# Side-chain replacements in a minibinder against a Sphingomonas TonB domain protein

The target was a TonB C-terminal domain-containing protein from Sphingomonas, possibly a single domain of it. Its site was largely helical, with a strand and loops alongside.

Target sequence: MIALFLALQAAASVVAPPTDWSALPPLRLSTTPDYPALMTQFVHDEVAAGRCAAPPAVAGKVSIKVDMVVLISPSGDTLRIVPKAINCPTVEQFAAGVVQKAARGNLAGAPPASDSWYRTGMTLSW

Starting 64-residue minibinder: NEPEENKKEIDRLFNEIVAKKASPSILKALEKIIEYFLSDGDSDDPEIQESIIAILRIYLKRLN

Folding the sequences together gives this model.
């Protein structure tokens, strides 16, 4: 099992995400993406059905933030996206996919010299 | 994984969710998510495919 795991370590993760996200540079995009209304509706439905717990409304508004880290290659490709666990696994995975689509071909400035982690996030309010 | 293997896994998982008689509203939501993610030439993007697969596996597990 250990030898097989080492032979297949690429399947588990190419590069493990950092444990401290606060020191990572922010992911900068050339254009600000318009996130789809589908994203807000999906998160709302997950909360309404009890599949995701949201914090209490503030001034009548509910907000959920999904923080993520993104591994960027020297060619500007997104190699991996890891959302922070917020006990809403469907919302976490959906947010990761939305960021992947938004970042494609949209990196601002020069890509990194080597595979590098960046931080980003989404806030959804309704 | 290979893009074709991931596409087969997406189809397999969605068909299992249908076979487990998920509600029409859940099926409609999943179809919209899949259509959105696979649009704009992203159908072979392994990170997009993995996001779909992860969502489908979570919903399938909830039906058990």
């Amino acid at each position: 099992m250990i030898a097989l795991f080492l032979a297949l370590q690429a399947a588990a993760s190419v590069v493990a995400p950092p444990t401290d996200w606060s020191a990572l540079p922010p992911l900068r995009l050339s254009t600000t993406p318009d996130y789809p209304a589908l994203m807000t509706q999906f998160v709302h439905d997950e909360v309404a059905a009890g599949r995701c717990a949201a914090p209490p409304a503030v001034a009548g508004k509910v907000s959920i933030k999904v923080d993520m880290v993104v591994l960027i290659s020297p060619s500007g490709d997104t190699l991996r996206i890891v959302p922070k666990a917020i006990n809403c696994p469907t919302v976490e995975q959906f947010a990761a996919g939305v960021v992947q689509k938004a970042a494609r071909g949209n990196l601002a400035g020069a890509p990194p010299a080597s595979d590098s982690w960046y931080r980003t996030g989404m806030t959804l309010s309704w | 994984n290979e893009p074709e293997e991931n596409k087969k896994e997406i189809d397999r998982l969605f068909n299992e969710i249908v076979a487990k008689k998920a509600s029409p509203s859940i099926l409609k939501a999943l179809e919209k998510i899949i259509e959105y993610f696979l649009s704009d030439g992203d159908s072979d993007d392994p990170e997009i495919q993995e996001s779909i697969i992860a969502i489908l596996r979570i919903y399938l597990k909830r039906l058990n």

All structures and binding outcomes were predicted, and none was measured.

The target's site combined nonpolar residues, including Leu38, Phe42 and Phe94, with the charged Glu46, Arg51, Lys101 and Arg104. The binder met it with helices 2 and 3 and their connecting loop. Each candidate was built from and compared with the best design so far, called the baseline.

## 1. K32L

K32L left the design an about equally good predicted binder. On helix 2, the binder's Lys32 had only grazed the target's Leu38, whereas leucine rested against it. The nonpolar pairing brought no clear advantage, and the starting design remained the baseline.

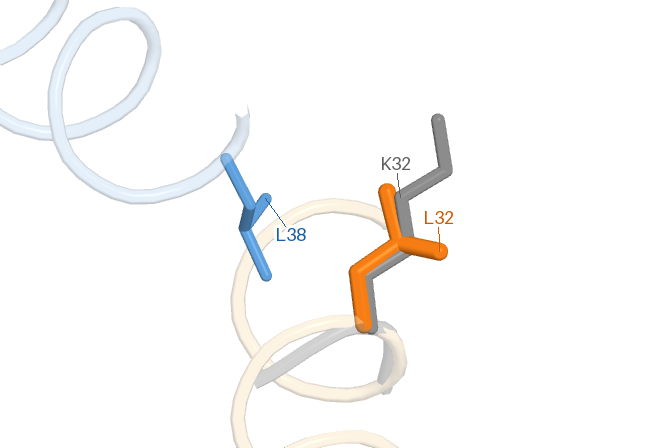
K32L beside the target's Leu38, with the old side chain in gray, the new one in orange and the target residue in blue. Dashes in these pictures mark polar contacts in a single prediction; the text follows the consensus of the predictions, so the two can differ.

## 2. I33Y and Y36D

Once I33Y and Y36D were made, the predicted interaction was severely undermined. On helix 2, Ile33 had lain against the target's Phe42 and Phe94, and Tyr36 against its Pro36, Leu38 and Lys101. The candidate could not be placed reliably, so its contacts were unknown. Crowding at position 33 or a charge near nonpolar surface at 36 could have been responsible. Neither replacement was kept.

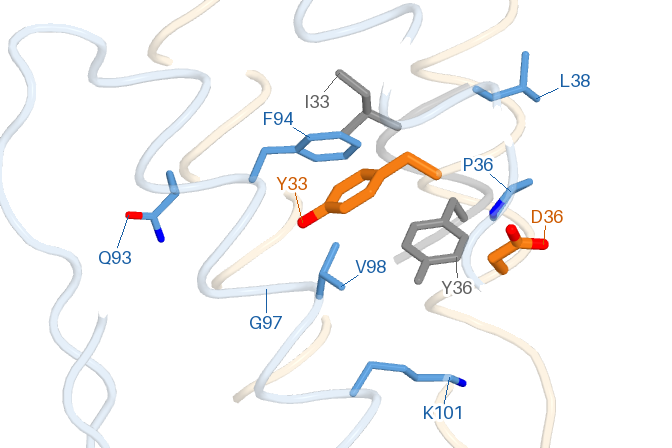
I33Y and Y36D with target residues including Pro36, Leu38, Phe94 and Lys101.

## 3. K32R

The next replacement modeled was K32R, and it appeared to leave binding essentially unaffected. Like leucine, arginine made fuller contact with the target's Leu38 than lysine had. Because nonpolar and charged side chains fared alike, this contact probably mattered little. Lys32 was retained.

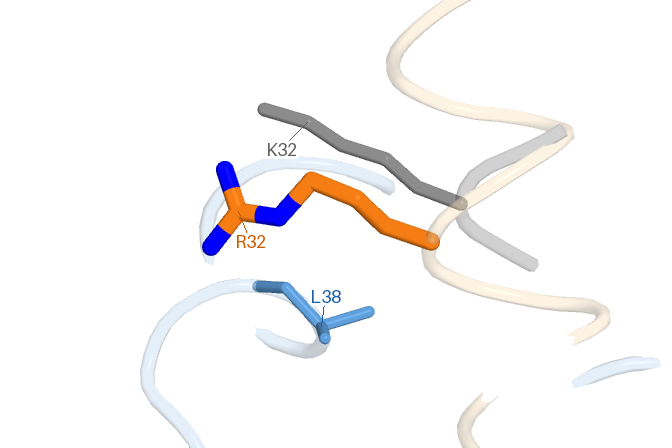
K32R next to the target's Leu38.

## 4. N15S

Introducing N15S kept the predicted affinity about level. Neither asparagine nor serine made steady contact with the target from this helix 1 position, and the baseline was unchanged.

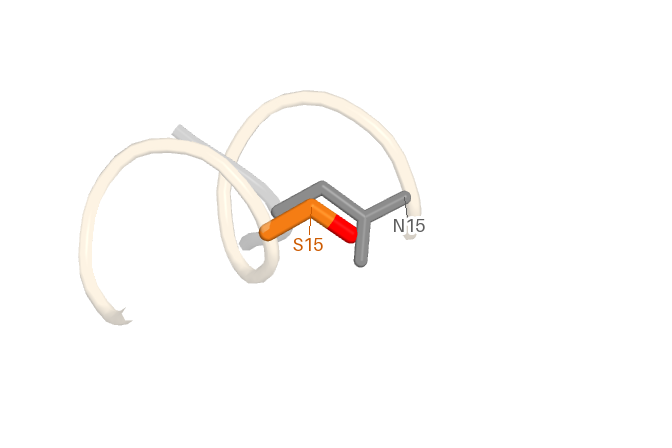
N15S, with no target residue near enough to be drawn.

## 5. D42F

For predicted binding, D42F was beneficial. In the binder's loop, Asp42 had formed salt bridges with the target's Lys101 and Arg104, and phenylalanine instead packed against both. Lysine and arginine carry their charges on long hydrocarbon stems, and covering these may have been worth more than ion pairs competing with water. The binder's Ser39 also gained a hydrogen bond to the target's Lys101. This candidate became the baseline.

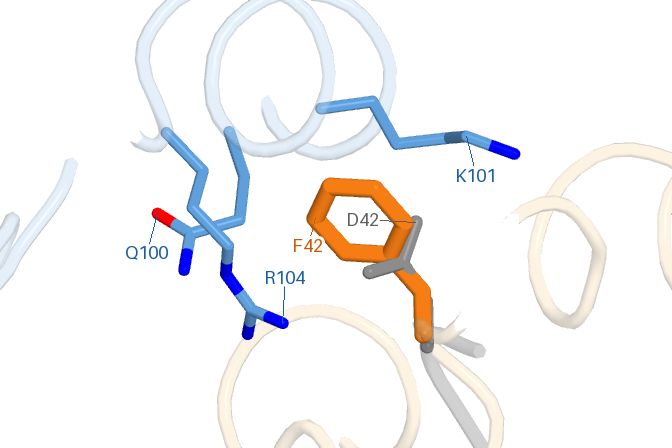
D42F with the target's Gln100, Lys101 and Arg104.

## 6. I48N and I55D

Predicted affinity for the variant with I48N and I55D fell sharply. On helix 3, Ile48 had covered the target's Gly97, Gln100 and Lys101, and Ile55 its Gln93 and Phe94. No dependable arrangement of the complex emerged. The cost of burying polar or charged groups was a likely cause, although the replacements were not tested separately. Both isoleucines stayed.

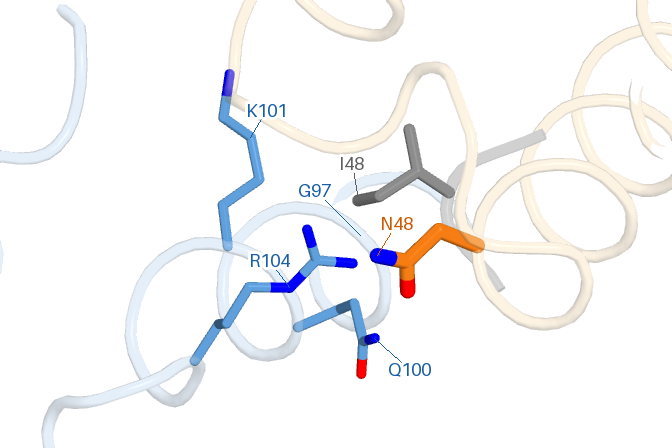
I48N, with the variant overlaid on the earlier design's pose, near the target's Gly97, Gln100, Lys101 and Arg104.

## 7. A54Y and Y59N

A54Y and Y59N, both on helix 3, made the design a weaker predicted binder. Tyrosine at position 54 touched the target's Gln93, as alanine had. The binder's Tyr59 had packed against the target's Phe42 and Thr90 and hydrogen-bonded to its Glu46, but the shorter asparagine scarcely reached them. The binder's Asp45 also lost contact with the target's Gln100. Lost reach at 59 was a plausible cause, though bulk at 54 could have contributed. The pair was dropped.

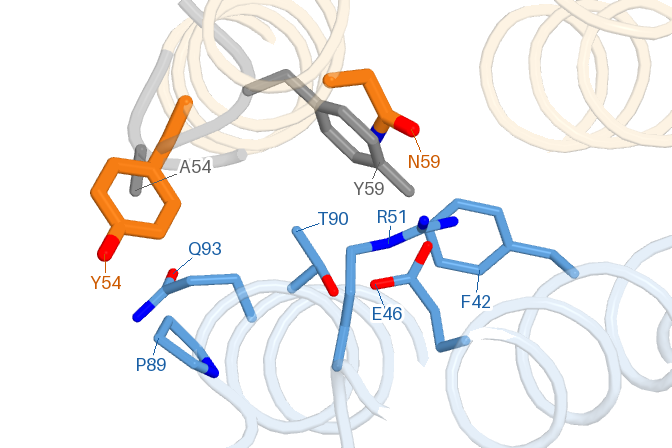
A54Y and Y59N with target residues including Phe42, Glu46, Thr90 and Gln93.

## 8. F37I and I48V

With F37I and I48V in place, the modeled interaction was preserved at about the baseline level. On helix 2, Ile37 kept phenylalanine's contacts with the target's Phe94, Gly97 and Val98 and its backbone hydrogen bond to Lys101. Val48 retained only the target's Gln100 as a partner. These smaller, still nonpolar side chains appeared to be tolerated but were not adopted.

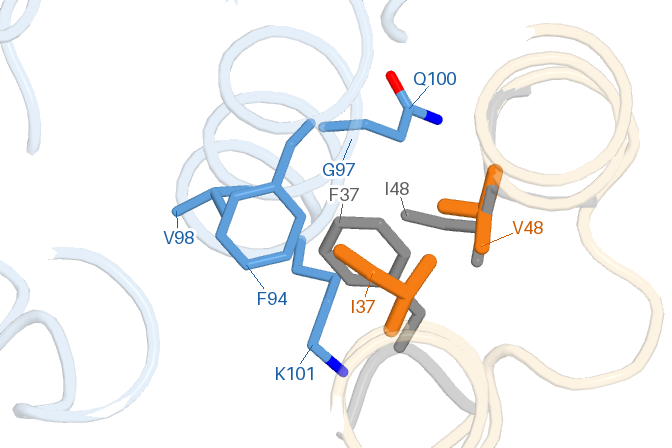
F37I and I48V with the target's Phe94, Gly97, Val98, Gln100 and Lys101.

## 9. E47I

When E47I was modeled, it appeared to enhance binding greatly. On helix 3, Glu47 had leaned only on the target's Gln100. Isoleucine kept that contact and also reached Ile81 on a target strand. The branched hydrocarbon probably buried a nonpolar patch that a carboxylate suited poorly. E47I joined D42F in the baseline.

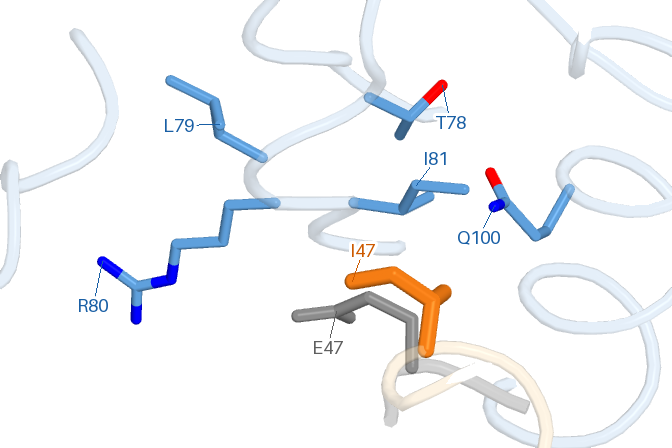
E47I with the target's Thr78, Leu79, Arg80, Ile81 and Gln100.

## 10. Y59K

Introducing Y59K roughly maintained the computed affinity. Lysine gave up tyrosine's packing against the target's Phe42 and Thr90 and exchanged the hydrogen bond to Glu46 for a salt bridge. It also brought positive charge near the target's Arg51. These gains and costs may have canceled, and Tyr59 stayed.

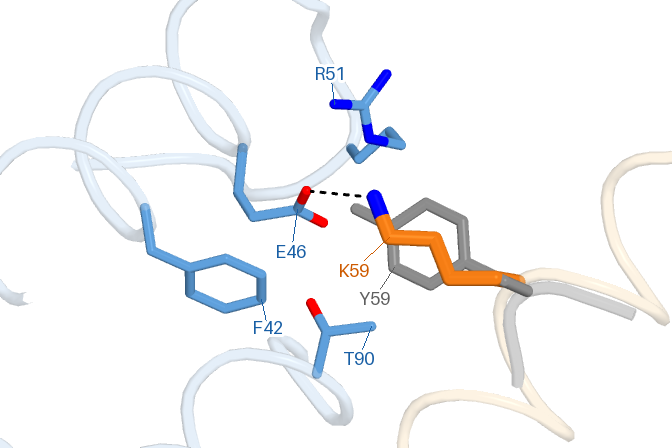
Y59K with the target's Phe42, Glu46, Arg51 and Thr90.

## 11. Y36L and F37S

For predicted binding, combining Y36L with F37S was harmful. Leu36 still touched the target's Pro36 but traded Met39 and Lys101 for Leu38 and Phe94. The small, polar Ser37 held none of phenylalanine's contacts. The binder shifted, gaining hydrogen bonds from its Ser25 to the target's Arg51 but losing those from its loop to Lys101 and Arg104. Together, the original side chains probably helped seat helix 2, and both were retained.

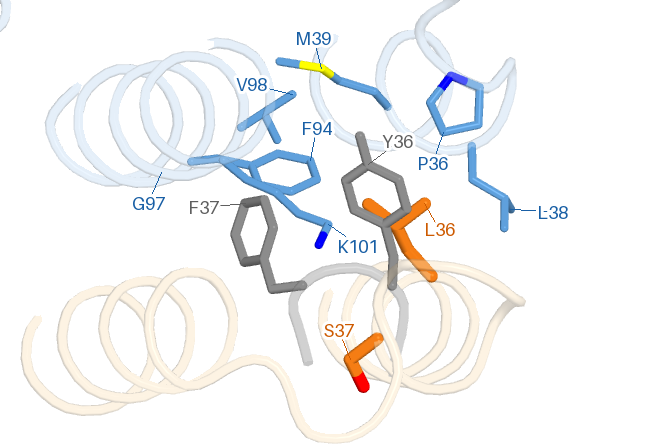
Y36L and F37S with target residues including Pro36, Leu38, Phe94 and Lys101.

## 12. N1S and F37L

Predicted affinity for the variant carrying N1S and F37L went up. Binder position 1 had no lasting target contact before or after. Leu37 lost the target's Val98 but kept Phe94, Gly97 and the backbone hydrogen bond to Lys101. The binder's Ile33 and Tyr36 newly reached the target's Leu38 and Phe94, respectively, and its Arg62 hydrogen-bonded to the backbone of the target's Arg51. Leucine may have let the helices settle more closely, although its effect was not separated from that of N1S. Both replacements entered the baseline.

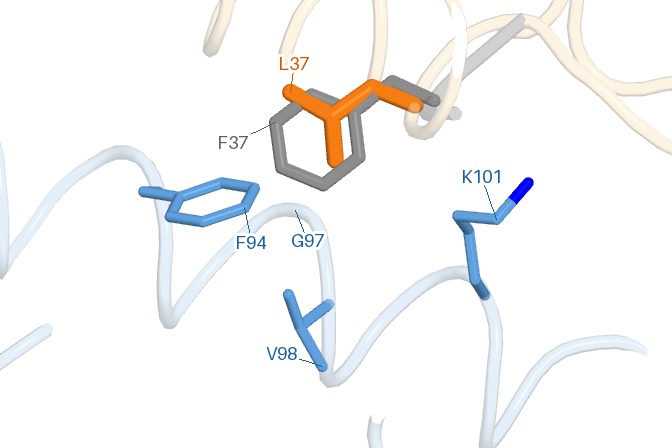
F37L with the target's Phe94, Gly97, Val98 and Lys101.

## 13. L37V and R62E

L37V and R62E left the design a weaker binder in the prediction. Val37 only brushed the target's Phe94 and lost leucine's contacts with Gly97 and Lys101. On helix 3, Arg62 had formed a salt bridge with the target's Glu46 and engaged Arg51 despite their like charges. Glu62 replaced these contacts with a salt bridge to Arg51. Either the shorter side chain or the charge reversal could have caused the decline, and neither was carried forward.

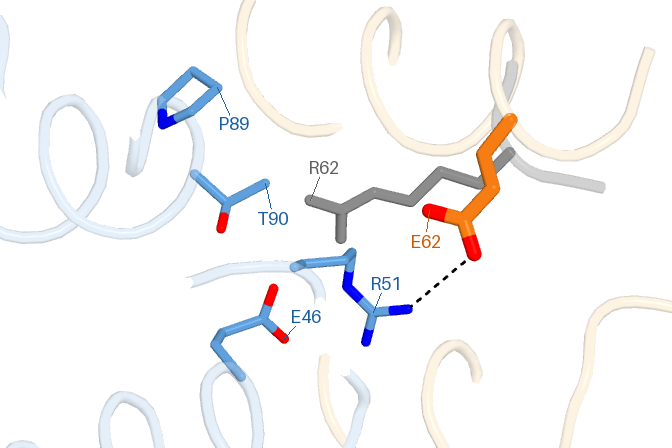
R62E with the target's Glu46, Arg51, Pro89 and Thr90.

## 14. A54L

Once A54L was made, the predicted interaction remained much as in the baseline. Like alanine and the earlier tyrosine, leucine contacted only the target's Gln93. The added bulk found no new partner, and Ala54 was kept.

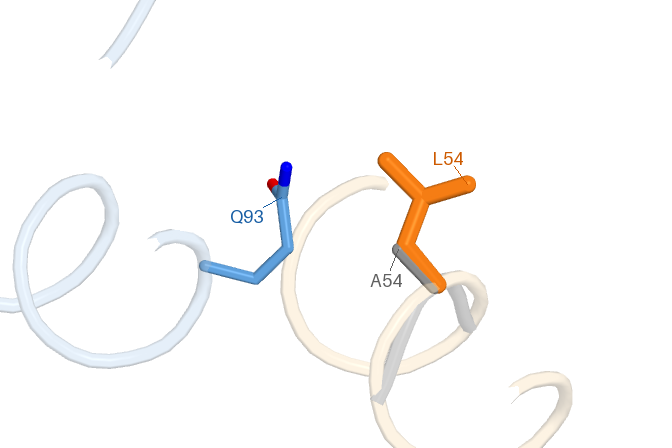
A54L beside the target's Gln93.

## 15. Y59F

Y59F was modeled next and appeared to leave binding largely unaffected. Removing the hydroxyl eliminated the hydrogen bond to the target's Glu46, while the ring stayed against Thr90 and touched the target's Phe42 instead of Arg51. The hydrogen bond therefore seemed dispensable when ring packing remained. The baseline stood.

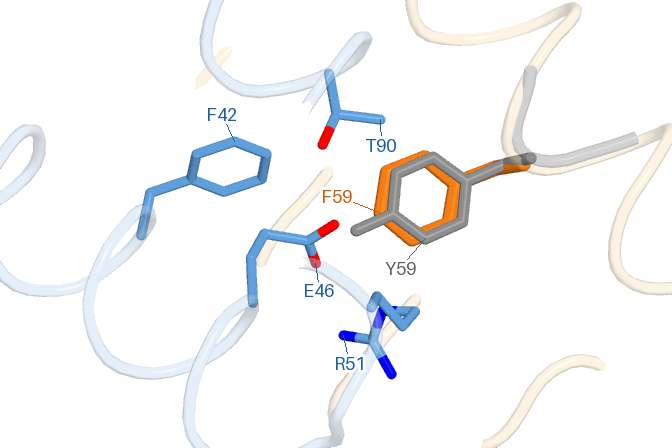
Y59F with the target's Phe42, Glu46, Arg51 and Thr90.

## 16. S51L

Introducing S51L kept the expected affinity about the same. On helix 3, Ser51 had hydrogen-bonded to the backbone of the target's Gln93, whereas leucine lay against Gln93 and Ala96. Trading a polar bond for packing was apparently an even exchange, and Ser51 remained.

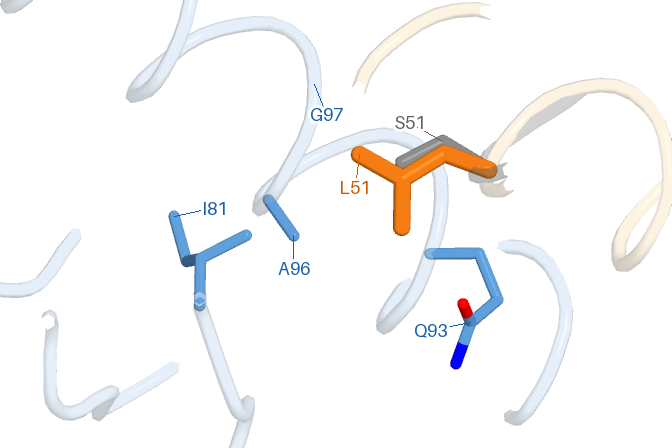
S51L with the target's Ile81, Gln93, Ala96 and Gly97.

## The final design and what the predictions favored

Candidate 12, carrying N1S, F37L, D42F and E47I, was the best overall. It was predicted to bind far better than the starting design, with a confidently modeled interface.

Final sequence: SEPEENKKEIDRLFNEIVAKKASPSILKALEKIIEYLLSDGFSDDPIIQESIIAILRIYLKRLN

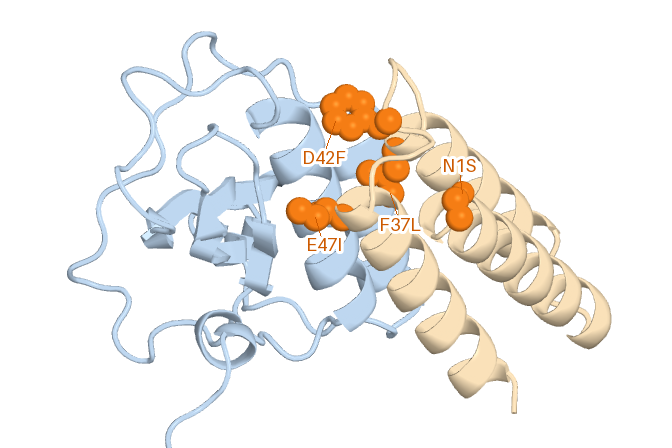
The final complex, with the target in pale blue, the binder in pale orange and side chains that differ from the start as orange spheres.

The predictions favored a largely nonpolar binder face, with Ile33, Tyr36, Leu37, Ile48 and Ile55 covering the target's surface around Leu38, Phe42, Phe94 and Gly97. Binder position 37 accepted phenylalanine or isoleucine, although the best design had leucine. The clearest individual gains came from replacing acidic residues with hydrophobic ones: isoleucine at 47, reaching the target's Ile81, and phenylalanine at 42, lying against its Lys101 and Arg104.

Near the target's Glu46 and Arg51, the favored design kept Arg62, while position 59 did equally well with tyrosine, phenylalanine or lysine, all long enough to reach the target. Binder positions 15, 32, 51 and 54 tolerated the single replacements tried without benefit.

The changes to avoid were all inferred from paired replacements. The predictions most strongly disfavored tyrosine at 33 with aspartate at 36, and polar or charged residues at 48 and 55. They also disfavored the pairs that shortened position 37 to serine or valine, or position 59 to asparagine.